# Side-chain chemistry at a nanobody interface with a phage structural protein

The site considered here, on a virion structural protein from an unclassified Caudoviricetes phage, asks a binder to cover nonpolar surface while satisfying the polar groups set into it. A helix presents amide, charged, aliphatic and aromatic side chains close together, beside strands that offer backbone hydrogen bonds. All structures and binding outcomes described here are computed, and none is measured.

Target sequence: MSWILATIVSTGAIGELPVVKEEEVSVSSIEVCRAIIDQHSSLYTRNNWNISYHRGDNSELHVINTNRTTKIIFVCKEKK

Starting nanobody (VHH): QVQLAESGGGLVQPGGSLRLSCSASGGDDDMFIIGWYRQAPGKQRELVASINIDDSPFTNYADSVKGRFTISRDNVEKRVYLEMNNLKPEDTAVYYCNADVMIKQYWGQGTQVTVSS

Co-folded model of the target and the binder:
């Protein structure tokens, strides 16, 4: 089985339609994908962004800056 | 703006070794996550190795390269390396350096690695 890390960046001022960009890269396993997510969790935590995991297996991370103008979602998806 | 430059690619026989280098210039941002990705023709770009730069750094490797490839950083020269040993034909790809600098990611232009008899 192969996996994808999807990175979804949403930017925009409050009250305006956001600009949304998505990138995908292949990763060899869910464990490799989670390790990347953990690397990003550490980065955003150190820079005082609000972070939250949205799956119980650490496979989806949401980060949002304090003024809520940028949200990034990191998510592991199994390639079918 | 951060500019990334890869070097060290080339043609090598199976079982051979190469060392890729990524240098960063332009801008004063701390780079916290640096990675090597590769893309073979007709395939999606895939992670090869990544390293986060902090007090307790850790590395992450694609399963197919564990034990053969090593990512490392030279903090003095601001370079990241990918040491590739025991190369196989399936390692043939364009290798890209990537740097995550909060919100933005930067990519190099790529360096070709070809493993063939």
């Amino acid at each position: 089985m192969s996996w994808i890390l999807a990175t979804i960046v949403s930017t925009g001022a409050i009250g305006e339609l956001p600009v949304v960009k998505e990138e995908e890269v292949s990763v060899s396993s869910i464990e490799v994908c989670r390790a990347i997510i953990d690397q990003h969790s550490s980065l955003y935590t150190r820079n005082n962004w609000n972070i939250s995991y949205h799956r119980g297996d650490n496979s989806e991370l949401h980060v949002i800056n304090t003024n809520r103008t940028t949200k990034i979602i990191f998510v592991c998806k199994e390639k079918k | 703006q951060v500019q990334l430059a890869e070097s060290g690619g080339g043609l090598v026989q199976p079982g051979g070794s190469l060392r890729l280098s990524c240098s960063a210039s332009g801008g004063d941002d701390d780079m916290f996550i640096i990675g090597w990705y590769r893309q073979a023709p007709g395939k999606q770009r895939e992670l090869v190795a990544s390293i986060n730069i902090d007090d307790s750094p850790f590395t992450n490797y694609a399963d197919s390269v564990k034990g053969r490839f090593t990512i490392s950083r030279d903090n003095v020269e601001k370079r990241v390396y990918l040491e590739m040993n025991n190369l196989k034909p399936e390692d043939t790809a364009v290798y890209y350096c990537n740097a995550d600098v909060m919100i933005k990611q930067y990519w190099g232009q790529g360096t070709q690695v070809t493993v063939s008899s």

Numbering is sequential along each chain and follows no antibody scheme. Target residues are labelled as such, and all others belong to the binder.

In the starting model, framework residues 44 to 47 lie against target Ser26, and Asp63 hydrogen-bonds to target Ser28 and Ser29. The binding loops meet the helix: Ile33 of CDR1 rests on target Gln39, His40 and Leu43, CDR2 surrounds target Gln39, and CDR3 reaches from target His40 to Trp49. Each step mutates the template, meaning the best design so far.

Step 1. According to the prediction, the Asp54→Asn + Met102→Thr variant binds worse than the starting template. In CDR2, position 54 loses its hydrogen bond to target Ser42. In CDR3, the shorter threonine keeps target Tyr44 and Trp49 but no longer reaches target Leu43 and Asn47. A new salt bridge from Asp55 to target Arg46 apparently cannot compensate.

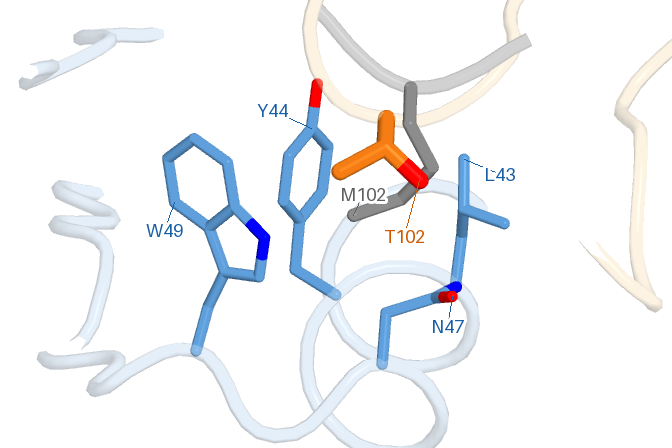
Met102→Thr, with the old side chain in gray, the new one in orange, and target Leu43, Tyr44, Asn47 and Trp49 in blue. These views use one predicted model apiece and draw its polar contacts as dashes; the discussion ignores those that don't recur across predictions.

Step 2. For Phe58→Tyr + Gln105→Asp, the computed effect is strongly unfavorable. In the template, Phe58 lies against target Asp38 and Gln39, while Gln105 grazes target Thr7 and Glu23. The variant cannot be placed reliably, so repulsion between Asp105 and target Glu23 is only a conjecture.

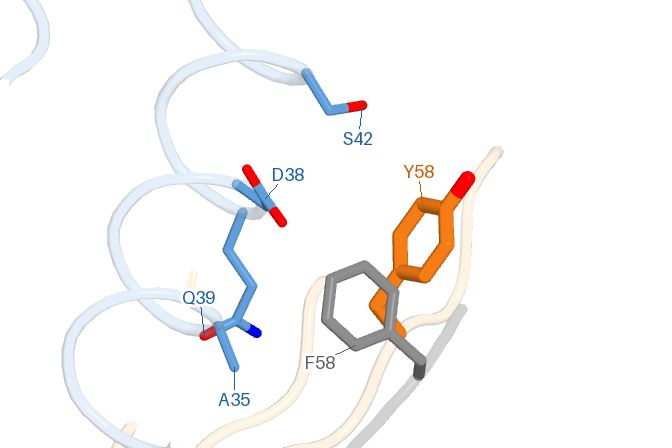
Phe58→Tyr beside target Ala35, Asp38, Gln39 and Ser42.

Step 3. Asn52→Phe + Gln105→Phe strengthens predicted binding and becomes the template. Where Asn52 meets only target Gln39, Phe52 also covers target Ser42 and Leu43. Phe105 settles on target Ile72 and Phe74, and framework Trp107 gains contacts with target Glu23 and Val25. Both rings plausibly bury nonpolar surface that the amides leave exposed, though their contributions cannot be separated.

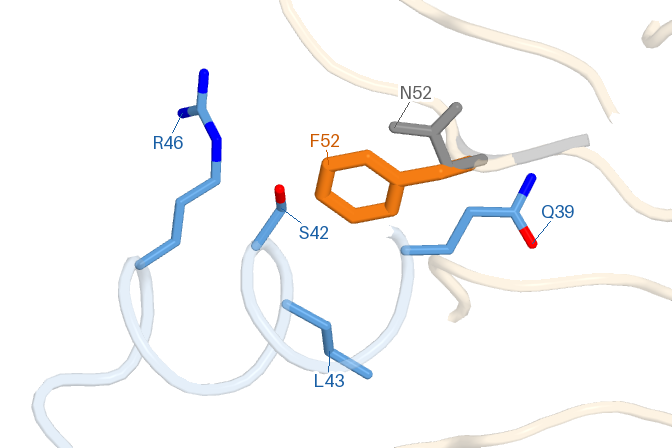
Asn52→Phe with target Gln39, Ser42, Leu43 and Arg46.

Step 4. The expectation for Ile33→Asn + Asp55→Gln is worse binding. Asn33 gives up isoleucine's packing against target Gln39, His40 and Leu43, merely brushing the histidine. Gln55 still touches target Arg46 but cannot form the salt bridge that Asp55 makes in the template. The loss may therefore be both hydrophobic and electrostatic.

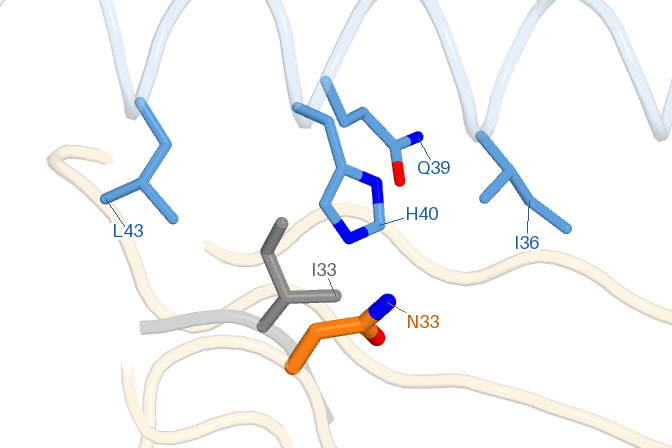
Ile33→Asn near target Ile36, Gln39, His40 and Leu43.

Step 5. As modelled, the Phe32→Leu + Ile103→Phe variant binds less well than the template. Position 32 loses its faint contact with target Leu43. Phe103 keeps target Trp49 but exchanges target Ile72 and a backbone hydrogen bond to target Tyr44 for packing against target Tyr44 and Asn47. The ring may be too bulky to sit where isoleucine does.

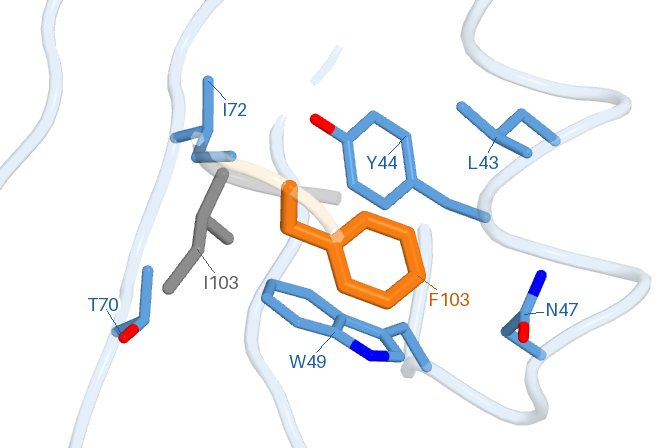
Ile103→Phe among target Leu43, Tyr44, Asn47, Trp49, Thr70 and Ile72.

Step 6. Asp54→Asn + Phe58→Gly is computed to be unfavorable. The neutral Asn54 forfeits the template's salt bridge to target Arg46. Gly58 preserves the backbone hydrogen bond to target Gln39 but has no side chain to lay against that residue or target Asp38. Either loss could loosen the hold of CDR2 on the helix.

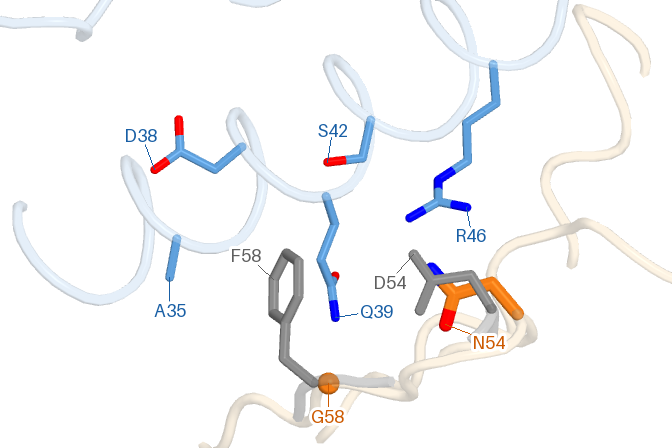
Asp54→Asn + Phe58→Gly with target Ala35, Asp38, Gln39, Ser42 and Arg46.

Step 7. Ile103→Phe + Phe105→Met greatly weakens predicted binding. Phe103 again leaves target Ile72 for target Tyr44 and Asn47, while Met105 abandons target Ile72 and Phe74 and only skims target Thr7 and His40. Neither position now covers this hydrophobic strand, which may explain the size of the decline.

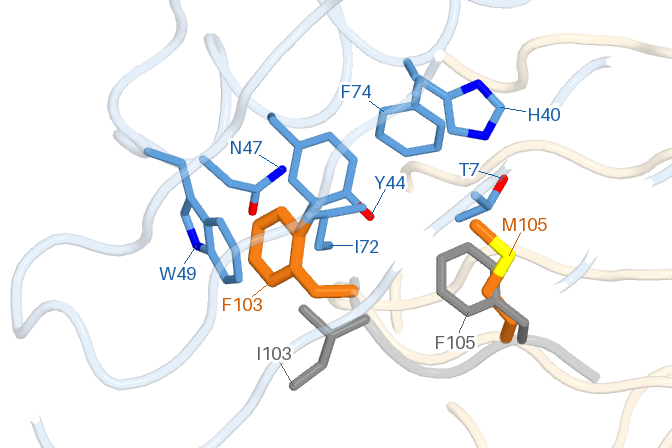
Ile103→Phe + Phe105→Met with target Thr7, His40, Tyr44, Asn47, Trp49, Ile72 and Phe74.

Step 8. For Ile51→Val + Met102→Pro, much worse binding is expected. Local contacts do not explain it: position 51 remains marginal to target Gln39, and proline meets target Leu43, Tyr44, Asn47 and Trp49 as methionine does. Elsewhere, hydrogen bonds from the Ser50 backbone to target Gln39 and from Asn60 to target Val32 disappear, suggesting a shift in the binder's seating.

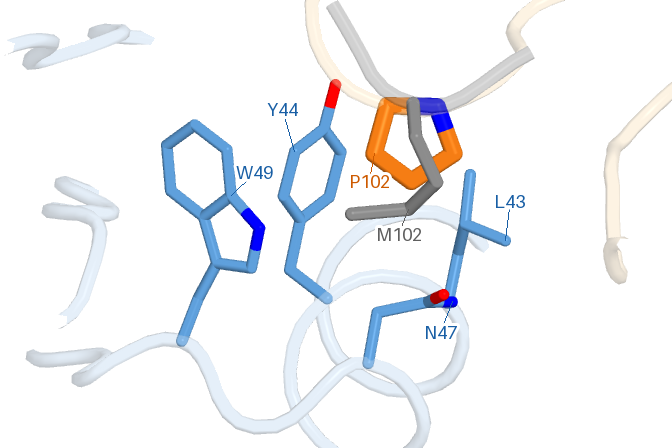
Met102→Pro beside target Leu43, Tyr44, Asn47 and Trp49.

Step 9. The Phe52→Lys + Ile103→Trp variant is predicted to bind far worse than the template. No dependable arrangement of the complex emerges. By inference from the template, lysine brings a charge to where Phe52 covers target Leu43, and tryptophan may overfill the space beside target Trp49 and Ile72.

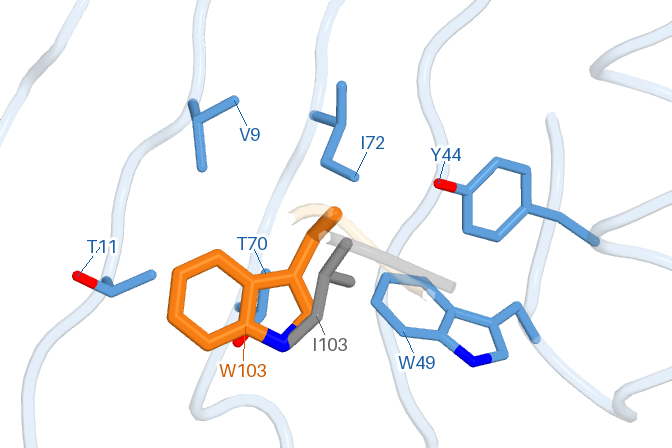
Ile103→Trp with target Val9, Thr11, Tyr44, Trp49, Thr70 and Ile72.

Step 10. The modelled effect of Phe32→Leu + Ser50→Phe is strongly unfavorable, and the binder's position becomes uncertain. In the template, Phe32 hardly reaches target Leu43, whereas Ser50 hydrogen-bonds to target Gln39 through both backbone and side chain. Phenylalanine removes that hydroxyl and probably crowds the glutamine.

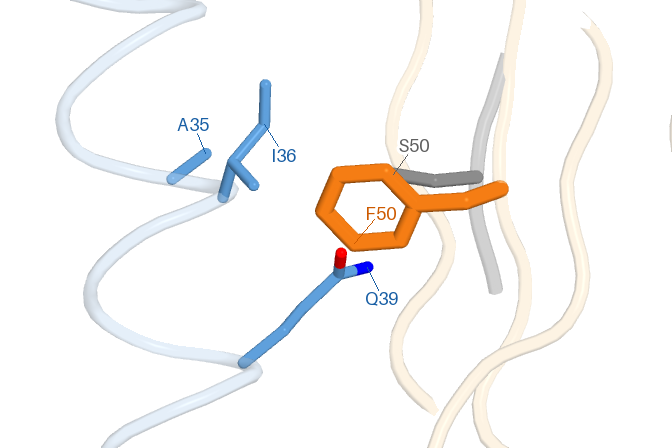
Ser50→Phe, with the variant superimposed on the template's pose, near target Ala35, Ile36 and Gln39.

Step 11. Phe32→Tyr + Ile33→His weakens computed binding. Tyr32 makes fuller contact with target Leu43, but His33 retains only target His40 of isoleucine's partners, and Ser50 loses its hydrogen bonding to target Gln39. A flat, polar ring seems to fit this part of the helix less well than an aliphatic group.

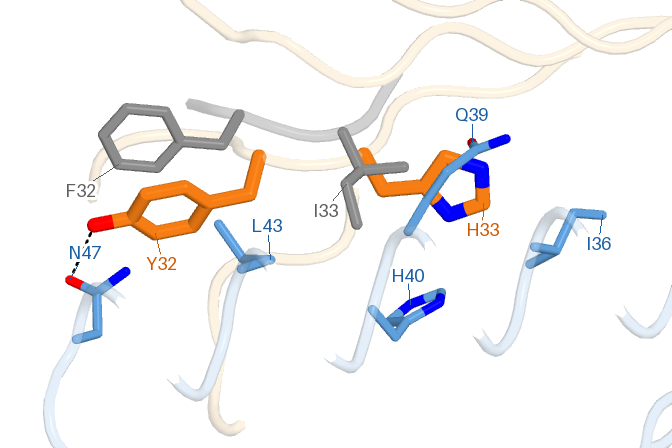
Phe32→Tyr + Ile33→His with target Ile36, Gln39, His40, Leu43 and Asn47.

Step 12. The expectation for Phe32→Tyr + Ile103→Val is better binding, and both mutations enter the template. Tyr32, like phenylalanine, only grazes target Leu43. Val103 keeps the backbone hydrogen bond to target Tyr44 and the packing against target Trp49 and Ile72, and adds target Thr70. The smaller side chain may seat more easily, but so modest a change in contacts does not establish which mutation helps.

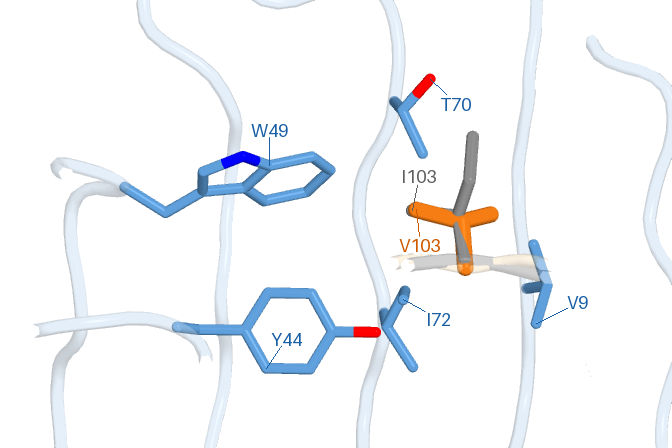
Ile103→Val among target Val9, Tyr44, Trp49, Thr70 and Ile72.

Step 13. According to the prediction, the Ile51→Tyr + Val103→Ile variant binds far worse than the template. Ile103 keeps valine's contacts and position 51 stays peripheral to target Gln39, so the interface explains little beyond the loss of Ser50's backbone hydrogen bond. Because earlier templates accommodate Ile103, suspicion falls on position 51, which usually faces a nanobody's core and may support CDR2.

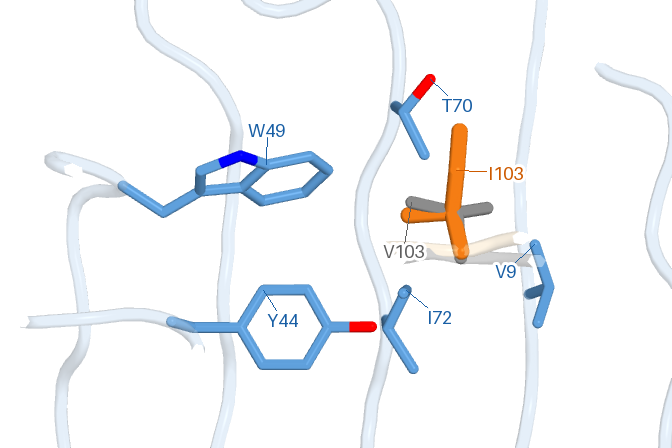
Val103→Ile among target Val9, Tyr44, Trp49, Thr70 and Ile72.

Step 14. Ser50→Val + Ile51→Leu is computed to be highly unfavorable and yields no trustworthy complex. Valine cannot reproduce serine's side-chain hydrogen bond to target Gln39. Ile51 scarcely contacts that residue, so any effect of leucine's different branching is more likely to act through the shape of the loop.

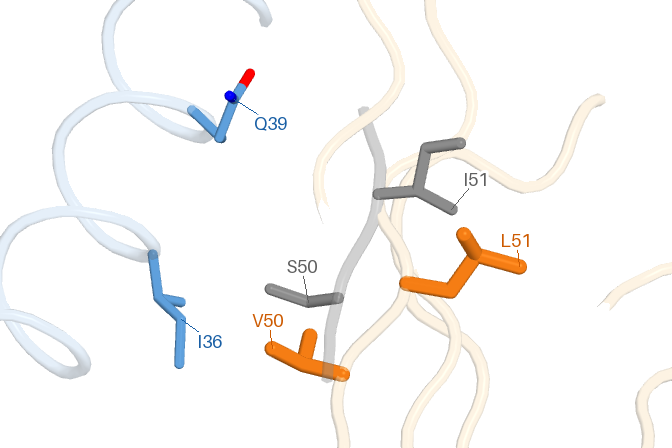
Ser50→Val + Ile51→Leu beside target Ile36 and Gln39.

Step 15. Ile33→His + Met102→Val sharply weakens predicted binding, leaving the new contacts undetermined. In the template, both original side chains touch target Leu43, and methionine extends to target Tyr44, Asn47 and Trp49. A polar ring and a shorter, branched side chain may together break up this nonpolar cover.

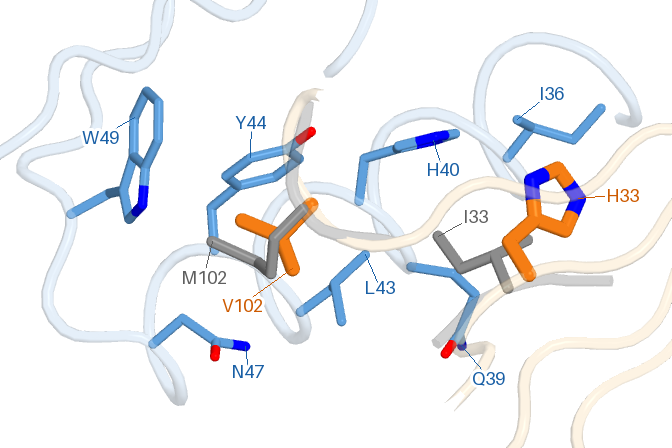
Ile33→His + Met102→Val with target Ile36, Gln39, His40, Leu43, Tyr44, Asn47 and Trp49.

Step 16. For Asp54→Glu + Asp100→Phe + Met102→Pro, much poorer binding is expected. Phe100 lies against target His40 and Phe74 but cannot make aspartate's hydrogen bonds to target His40 and Tyr44. The salt bridge from position 54 to target Arg46 lapses, Pro102 misses target Leu43, and Val103 withdraws from target Ile72. The lost polar pairings are a plausible cause, although no mutation is isolated.

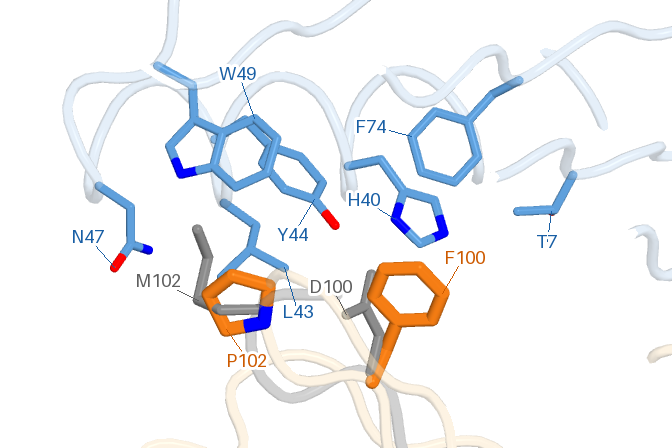
Asp100→Phe + Met102→Pro with target Thr7, His40, Leu43, Tyr44, Asn47, Trp49 and Phe74.

Step 17. As modelled, the Ile33→Leu + Phe52→Asp + Asp55→Asn variant binds worse than the template. Asp52 gains a salt bridge to target Arg46 at the price of the ring's packing against target Gln39, Ser42 and Leu43. Leu33 also misses target Leu43, and position 55 loses its light touch on target Arg46. An exposed ion pair apparently does not repay the lost packing.

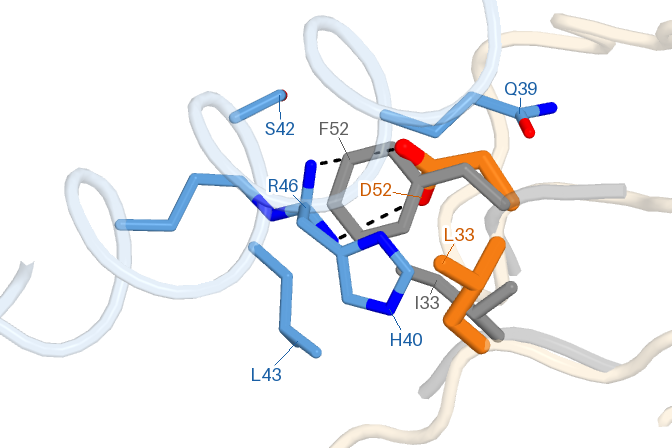
Ile33→Leu + Phe52→Asp with target Gln39, His40, Ser42, Leu43 and Arg46.

Step 18. The predicted effect of Tyr32→Trp + Phe52→Ser + Asp100→His is strongly unfavorable. Trp32 remains marginal to target Leu43, and His100 preserves the hydrogen bonds to target His40 and Tyr44 while reaching target Phe74. Ser52, however, hardly meets the helix that phenylalanine covers, and Ser50 and Asn60 lose hydrogen bonds. Reduced packing at 52 may be responsible, as may removal of the charge at 100.

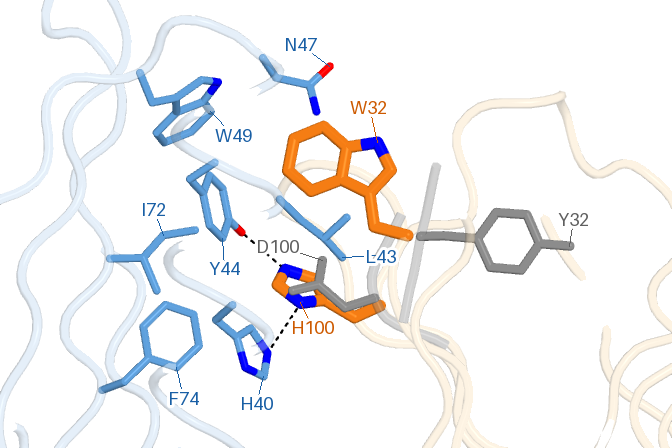
Tyr32→Trp + Asp100→His with target His40, Leu43, Tyr44, Asn47, Trp49, Ile72 and Phe74.

Step 19. Ile33→Leu + Asp54→Glu + Met102→Pro strengthens predicted binding and is carried forward. Leu33 keeps isoleucine's partners, while the longer Glu54 both pairs with target Arg46 and lies against it. Tyr32 now hydrogen-bonds to that arginine and packs against it as Met31 withdraws. Pro102 retains target Leu43, Tyr44 and Trp49 but not Asn47, and Val103 loses its backbone hydrogen bond. Fuller engagement of the arginine may outweigh these losses. Each mutation also occurs in an earlier, unfavorable variant, so a combination's outcome is no verdict on its members.

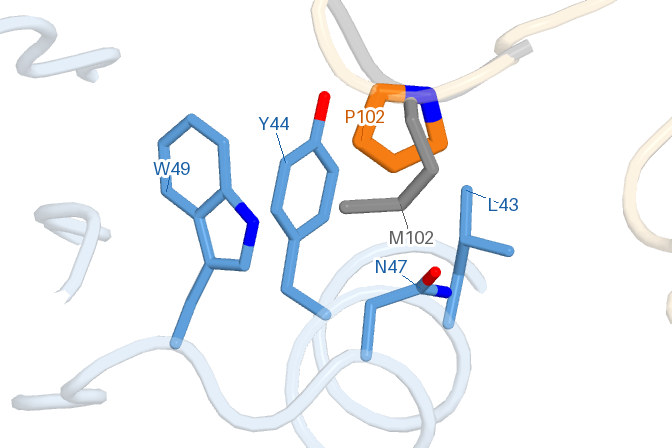
Met102→Pro with target Leu43, Tyr44, Asn47 and Trp49.

The best design overall is the product of step 19, which carries Phe32→Tyr + Ile33→Leu + Asn52→Phe + Asp54→Glu + Met102→Pro + Ile103→Val + Gln105→Phe. It is predicted to bind far better than the starting nanobody, and its interface is modelled with confidence.

Final sequence: QVQLAESGGGLVQPGGSLRLSCSASGGDDDMYLIGWYRQAPGKQRELVASIFIEDSPFTNYADSVKGRFTISRDNVEKRVYLEMNNLKPEDTAVYYCNADVPVKFYWGQGTQVTVSS

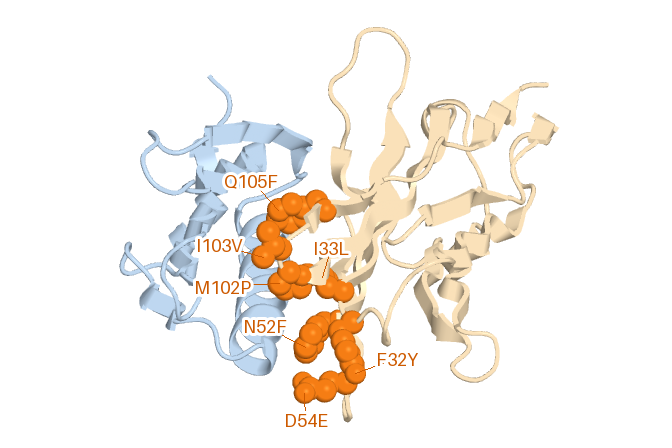
The whole final complex, with the target in pale blue, the binder in pale orange, and side chains that differ from the start as orange spheres.

Taken together, the predictions favor nonpolar cover of two target surfaces. On the helix around target Leu43, they prefer an aliphatic side chain at 33 and phenylalanine at 52, with methionine or, in a suitable context, proline at 102. Across target Trp49, Ile72 and Phe74, they prefer a compact, branched residue at 103 and phenylalanine at 105. Since every step combines mutations, these preferences are inferences.

The predictions also favor specific polar partners. Target Gln39 is met by the small hydroxyl side chain of Ser50 and by Phe58, target His40 and Tyr44 by Asp100, and target Arg46 by an acid at 54 together with Tyr32. The framework contacts of residues 44 to 47 and Asp63 with target Ser26, Ser28 and Ser29 appear in both the first and final models, although no mutation tests them.

Predicted binding falls in variants that put polar residues at 33 or 52, aromatic rings at 103 or nonpolar side chains at 50, and in those that neutralize 54 or 100 or replace Phe58. Ile51 also appears best left alone: it scarcely meets the target, yet every variant that alters it is predicted to bind far worse.